# Fitting a nanobody to a lysine-edged patch on ribosomal protein S25

How do you cover a greasy surface that has positive charges around it? That was the problem posed by a site on 40S ribosomal protein S25 from Lotharella, where isoleucine-rich strands lie between loops bearing lysines. Hydrocarbon favors burial, whereas the tip of a lysine needs water or a polar partner.

The target sequence: MVSKKSTRKITNLNTTFSKKISNLSPMIKNDILKEIKLKKVFTSLSISCLLNIKHSIILHIIEKLMFEKHLILIQYSTKEKFYILINPDII

The starting nanobody (VHH): QVQLQESGGGLVQAGGSLRLSCAASGNISSINFMGWYRQAPGKEREFVAAIVWDDMTVYADSVKGRFTISRDNAKNTVYLQMNSLKPEDTAVYYCASGNLEYWGQGTQVTVSS

Modelled complex:
């Protein structure tokens, strides 16, 4: 059985969101990945605010990086969720 | 096929210190992350500290300023220096690596008041 990635591909409810993300400029995507690689430890909001890019776009990129096992999620406290870049081959 | 072996746990008085070690062996060339987690009885496992591929360190708020993680790449070993220990630090401490795919067996740390 294929893992969680097959389940995510099947959902039709994400069609509008996926179309928006698929139209994302390669330049903007590359800027996000460069910032992630530079910071190594970050929150989704910190990247969104720094680059002035919609939070939903940052979350989508993070989801993809998590699926490809480039990031792990760390919870410091009840309110803070941090991601750590563990595989730098993301560009 | 990475094996992790923790050591250094034990019983210590509050305010005391311990140093934990985690030795990695096997196919270690792909290890970009090593970290410490802990689990107290009846609680979920929680993050403690980590060191990543460029020696950057990350700490949980509850241990910041008291614990120090370090690495000896020649020995493929990560250390956790635990100072100013408190009873709430009592837990089994686990070493983890990879994309959290590899875990050691755990070492008990008990801090008595």
């Amino acid at each position: 059985m294929v893992s969680k990635k097959s389940t995510r591909k099947i959902t039709n409810l994400n069609t509008t969101f996926s179309k928006k993300i698929s139209n994302l400029s390669p330049m903007i995507k590359n800027d996000i990945l460069k910032e992630i690689k530079l910071k190594k430890v970050f929150t989704s909001l910190s990247i969104s605010c720094l680059l002035n890019i919609k939070h939903s776009i940052i979350l989508h990129i993070i989801e993809k990086l998590m699926f490809e096992k480039h990031l792990i999620l760390i919870q410091y406290s009840t309110k803070e969720k941090f991601y750590i870049l563990i595989n730098p081959d993301i560009i | 096929q990475v094996q992790l072996q923790e050591s250094g746990g034990g019983l210590v008085q509050a305010g005391g210190s311990l140093r934990l070690s985690c030795a990695a062996s096997g196919n270690i060339s792909s290890i970009n992350f090593m970290g410490w987690y802990r689990q107290a009885p009846g609680k979920e496992r929680e993050f403690v500290a980590a060191i990543v591929w460029d020696d950057m360190t990350v700490y949980a708020d509850s241990v910041k300023g008291r614990f120090t993680i370090s690495r000896d790449n020649a020995k493929n070993t990560v250390y956790l220096q635990m100072n100013s220990l408190k009873p709430e630090d009592t837990a089994v401490y686990y070493c983890a690596s990879g994309n959290l795919e590899y875990w050691g067996q755990g070492t008990q740390v008990t801090v008595s008041s």

All structures and effects on binding described here are computational estimates, and none has been checked by experiment. A script chose the mutations, and each mutant was built from and compared with the incumbent, the best design up to that point. Numbering runs sequentially along each chain and follows no antibody scheme.

In the starting model, all three of the binder's recognition loops, CDR1 to CDR3, reached the site. Its Asp54 and Glu101 formed salt bridges with target Lys40 and Lys69, respectively, and its framework residue Phe47 rested against target Ile74.

## CDR1 and the isoleucine patch

N32K left predicted affinity about the same, so the incumbent stayed. The binder's Asn32 had hydrogen-bonded to the backbone of target Ile86, whereas lysine only grazed target Ile86, Asn87 and Pro88. Binder Asn99 also lost contact with target Lys69. Apparently neither interaction was essential.

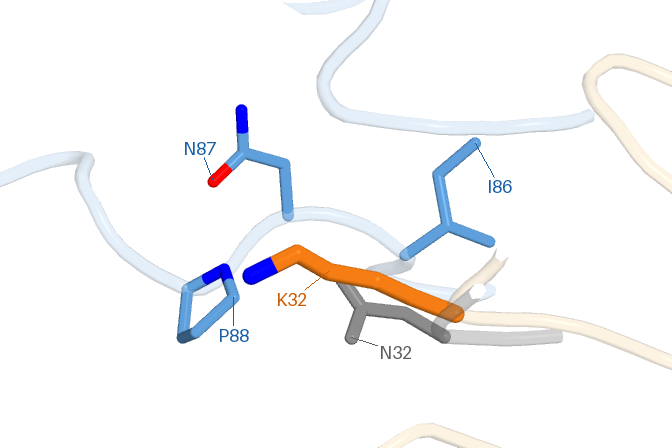
N32K near target Ile86, Asn87 and Pro88, with the old side chain in gray, the new one in orange and target residues in blue. In every panel, a dashed line is a polar contact in that particular model; the description keeps to bonds found in a majority of the models.

F33V underperformed badly in silico. The ring of binder Phe33 had lain across target Ile72 and Ile86, and with valine the nanobody could not be placed reliably. The shorter side chain probably could not span both isoleucines.

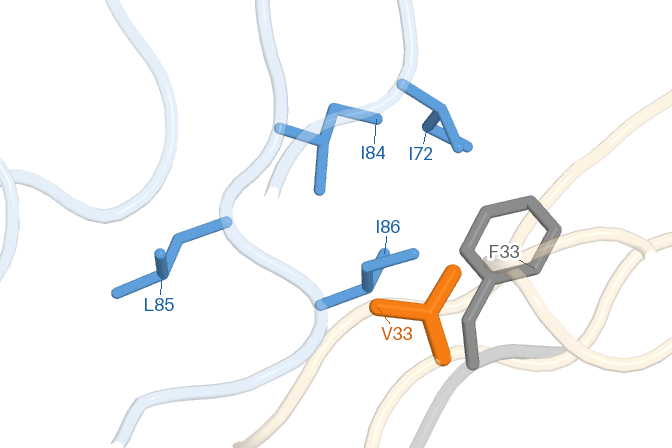
F33V beside target Ile72, Ile84, Leu85 and Ile86.

F33M+Y59R was computed to be highly unfavorable, and no dependable complex emerged. Methionine put a flexible chain in place of the ring over the isoleucines, while arginine replaced a CDR2 tyrosine that had only brushed target Tyr76. Loss of the ring was a plausible cause, but the mutations were not tested separately.

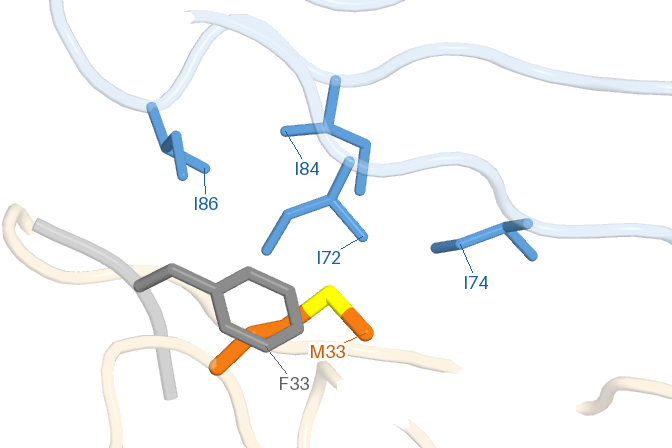
F33M with target Ile72, Ile74, Ile84 and Ile86.

## CDR2, around the target's Lys40 and Val41

With W53L, predicted affinity decreased sharply. Binder Trp53 had contacted target Lys40 and Pro88 and hydrogen-bonded to the backbone of target Leu85. Leucine has neither the broad face of an indole nor its NH donor, which may explain why the mutant had no well-defined binding mode.

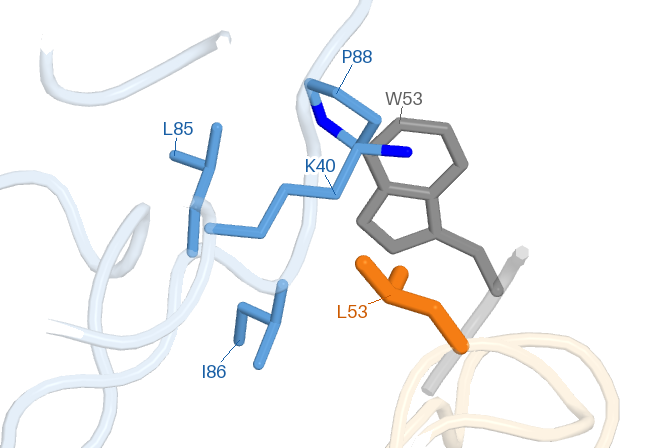
W53L among target Lys40, Leu85, Ile86 and Pro88.

V58T outperformed the incumbent in silico by a wide margin and took its place. Threonine is shaped much like valine, with a hydroxyl instead of one methyl group. It kept the contact with target Val41 and added a hydrogen bond to target Tyr76. Elsewhere, binder Phe33 and Val52 gained contact with target Ile84, while binder Asn32 lost its backbone hydrogen bond. The benefit may have come from closer seating on the strands as well as from the new bond.

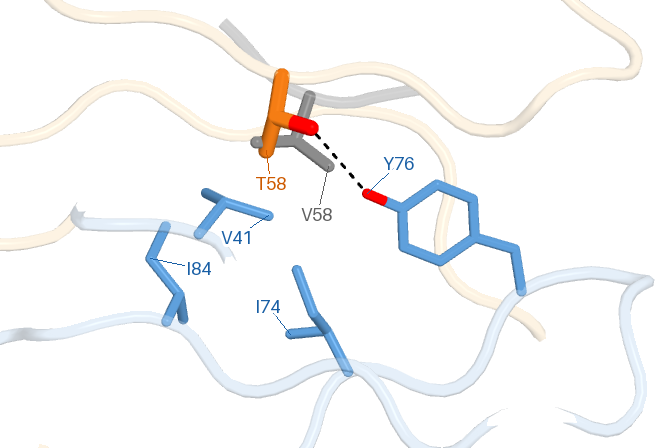
V58T with target Val41, Ile74, Tyr76 and Ile84.

## The hydrophobic surface and its rim

N32W+N99E was expected to reduce affinity greatly. In CDR1, tryptophan kept the contact that Asn32 now made with target Pro88 and also reached target Asn87. In CDR3, glutamate lay against target Lys69 and Ile86, as Asn99 had, without forming a salt bridge. These contacts did not explain the loss.

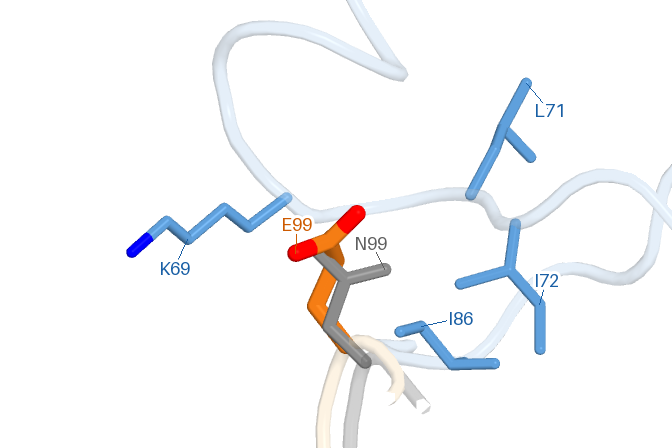
N99E near target Lys69, Leu71, Ile72 and Ile86.

F33W was computed to be strongly unfavorable. Binder Phe33 had been nestled against target Ile72, Ile84 and Ile86, but the tryptophan mutant found no convincing position. Taken with the valine result, this suggested a space suited to a single ring.

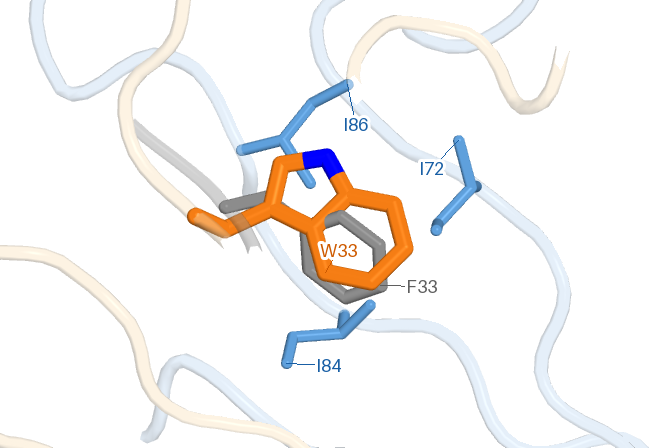
F33W overlaid on the earlier pose, with target Ile72, Ile84 and Ile86.

For M56L+L100K, predicted affinity decreased steeply. Leucine in CDR2 preserved methionine's contacts with target Lys40 and Val41, and lysine in CDR3 still touched target Ile72. Although binder Asn32 regained its hydrogen bond, the Asp54 salt bridge disappeared, and binder Trp53 and Asn99 lost contact with target Ile86 and Lys69, respectively. Those losses could have been responsible, as could a charge placed against isoleucine, so neither mutation could be singled out.

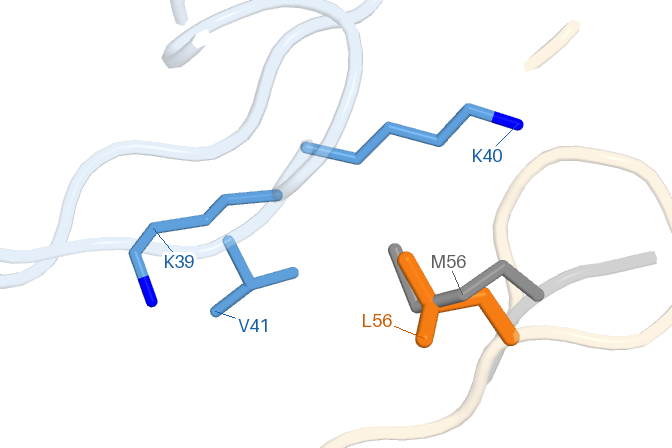
M56L beside target Lys39, Lys40 and Val41.

N32V was expected to hurt considerably. Binder Asn32 had leaned on target Pro88, and with valine the placement of the nanobody became uncertain. That modest contact offered no clear explanation, particularly as lysine had been tolerated here in the starting design.

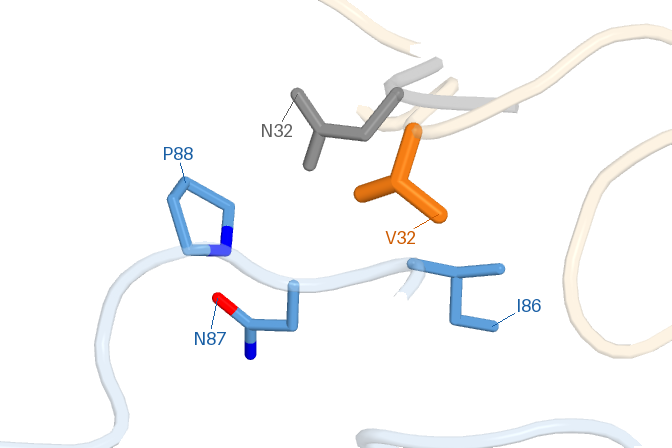
N32V superimposed on the earlier pose, near target Ile86, Asn87 and Pro88.

F33Y+M56F was expected to enhance affinity, and this mutant became the incumbent. Tyrosine retained phenylalanine's contacts with target Ile72, Ile84 and Ile86. The binder's new Phe56 took over methionine's place against target Lys40 and Val41, and its Val52 gained contact with that lysine. An aromatic ring can lie along a lysine's hydrocarbon stem while leaving the charged tip free. That may have helped, though the gain could have come from either mutation or both.

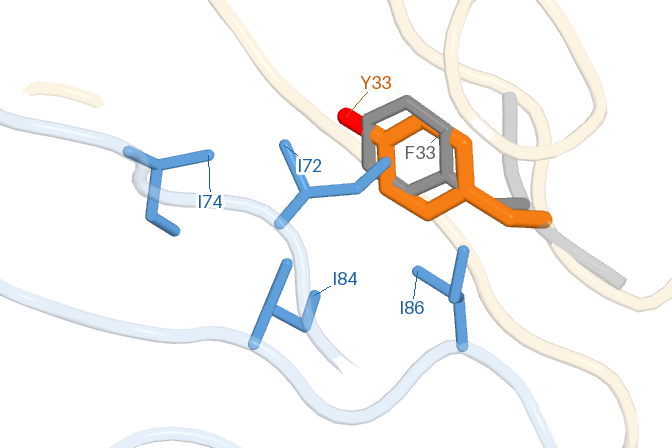
F33Y with target Ile72, Ile74, Ile84 and Ile86.

F56D+G98F underperformed severely in silico and gave no trustworthy complex. Aspartate removed the ring lying against target Lys40 and Val41, while phenylalanine added bulk at a CDR3 glycine that had only skimmed target Ile86. Lost hydrophobic contact and crowding were both possible causes.

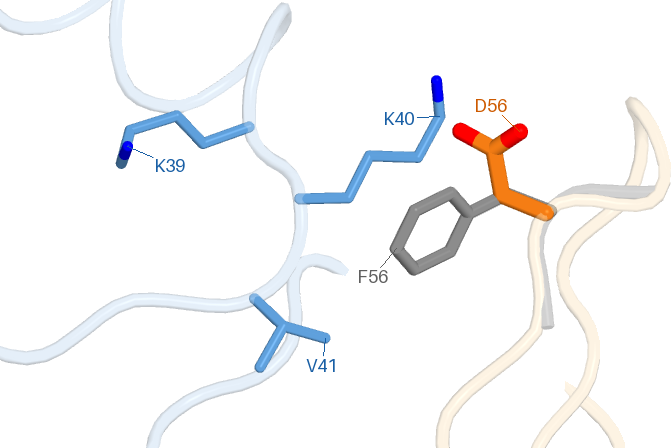
F56D overlaid on the earlier pose, beside target Lys39, Lys40 and Val41.

Y33K+G98K brought a large decrease in predicted affinity, with the nanobody's orientation unresolved. Binder Tyr33 had covered the isoleucine patch, and Gly98 had sat at its edge by target Ile86. Lysines there would probably have had to shed water with no opposite charge to compensate.

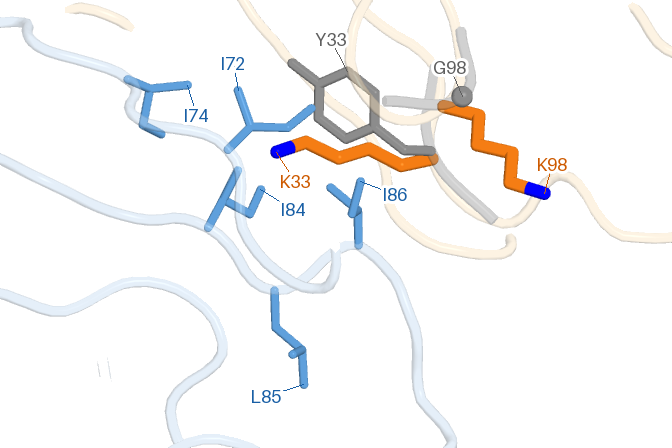
Y33K+G98K placed on the earlier pose, with target Ile72, Ile74, Ile84, Leu85 and Ile86.

## Charges facing the target's lysines

D54N was computed to be very unfavorable. In CDR2, Asp54 had formed the salt bridge with target Lys40, and the asparagine mutant could not be docked with confidence. Because the two side chains are nearly the same size, the negative charge seemed to be what mattered.

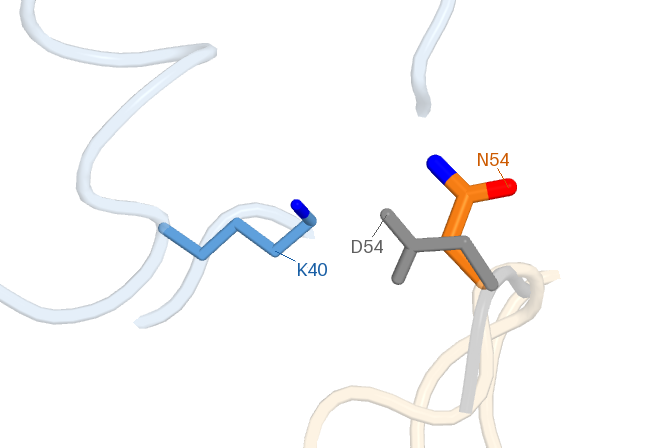
D54N superimposed on the earlier pose, with target Lys40.

D54E was expected to reduce affinity substantially. Glutamate kept the charge but made no lasting contact with the target, so the salt bridge was gone. Binder Asn32, Val52 and Trp53 also lost contact with target Pro88, Lys40 and Asn87, respectively, although Asn32 recovered its backbone hydrogen bond. One extra methylene apparently put the carboxylate in the wrong place.

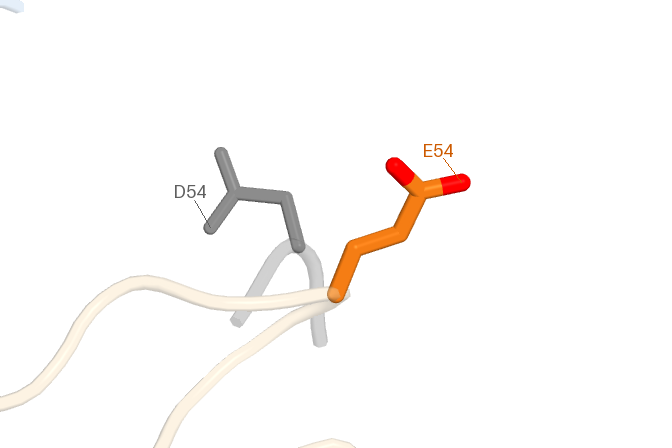
D54E, with the earlier binder laid onto the mutant's pose.

W53I+N99M underperformed heavily in silico, leaving no reliable model of the complex. By now, binder Trp53 had been touching target Lys40 and the whole stretch from Leu85 to Pro88, while binder Asn99 had met target Lys69 and Ile86. In light of W53L, losing the indole was a likely cause, and methionine's own effect remained unknown.

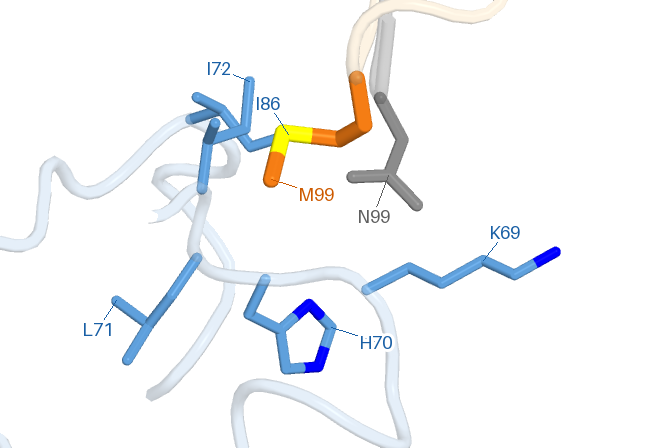
N99M overlaid on the earlier pose, near target Lys69, His70, Leu71, Ile72 and Ile86.

With D54R+F56R, predicted affinity decreased drastically. Arginines replaced both the binder's acidic partner for target Lys40 and its ring against target Lys40 and Val41. No clear binding geometry remained, plausibly because the new positive charges repelled this lysine-bearing part of the target.

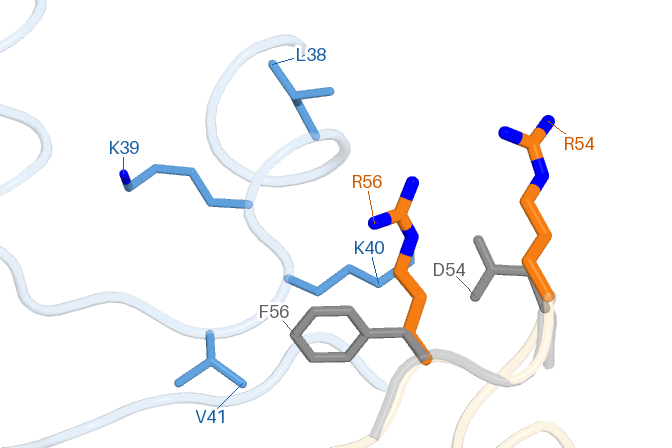
D54R+F56R placed on the earlier pose, with target Leu38, Lys39, Lys40 and Val41.

E101D was computed to be roughly neutral, and the incumbent was retained. Despite its salt bridge in the starting model, Glu101 in CDR3 now made only glancing contact with target Lys69. The shorter aspartate had no consistent partner, but there was probably little left to lose.

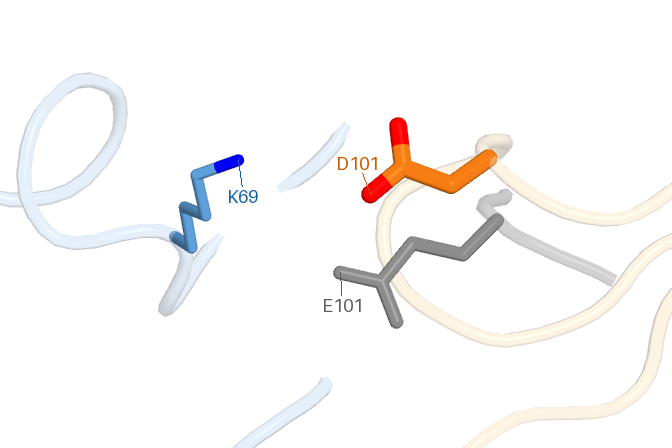
E101D near target Lys69.

## The interface as a whole

The best design combined F33Y+M56F+V58T and far outperformed the starting nanobody in silico, although its interface was predicted with only moderate confidence.

Its sequence: QVQLQESGGGLVQAGGSLRLSCAASGNISSINYMGWYRQAPGKEREFVAAIVWDDFTTYADSVKGRFTISRDNAKNTVYLQMNSLKPEDTAVYYCASGNLEYWGQGTQVTVSS

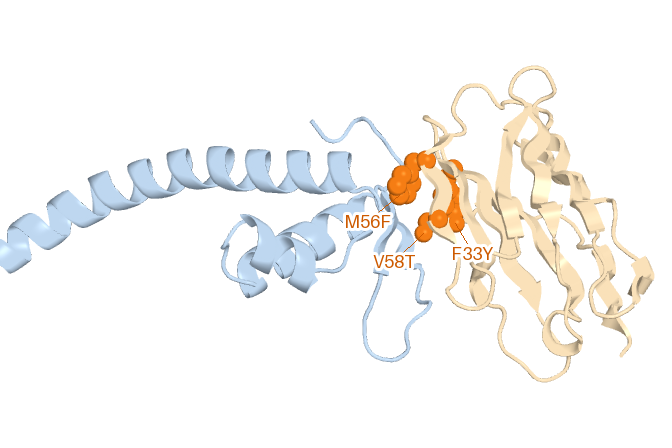
The final complex, with the target in pale blue, the binder in pale orange and the side chains that differ from the start as orange spheres.

Over the target's isoleucines, the predictions favored a single aromatic ring, phenylalanine or tyrosine, at binder position 33, with Phe47 and Leu100 extending the hydrophobic cover. Around target Lys40, they favored a division of labor in CDR2: tryptophan at 53 to reach across to target Pro88, aspartate at 54 to pair with the charge, and a large hydrophobic side chain at 56, where phenylalanine was tested only alongside Tyr33. Threonine was preferred to valine at binder position 58, beside target Val41, though its hydrogen bond to target Tyr76 was not among the final contacts.

The predictions argued against valine or tryptophan at binder position 33, valine at 32, an aliphatic replacement for Trp53, and changes to the charge or length of Asp54. Mutants that put new charges against the hydrophobic surface also fared poorly, although each carried two mutations. Overall, the models favored well-fitted rings on this target's hydrocarbon and a short, precisely placed acid at its Lys40.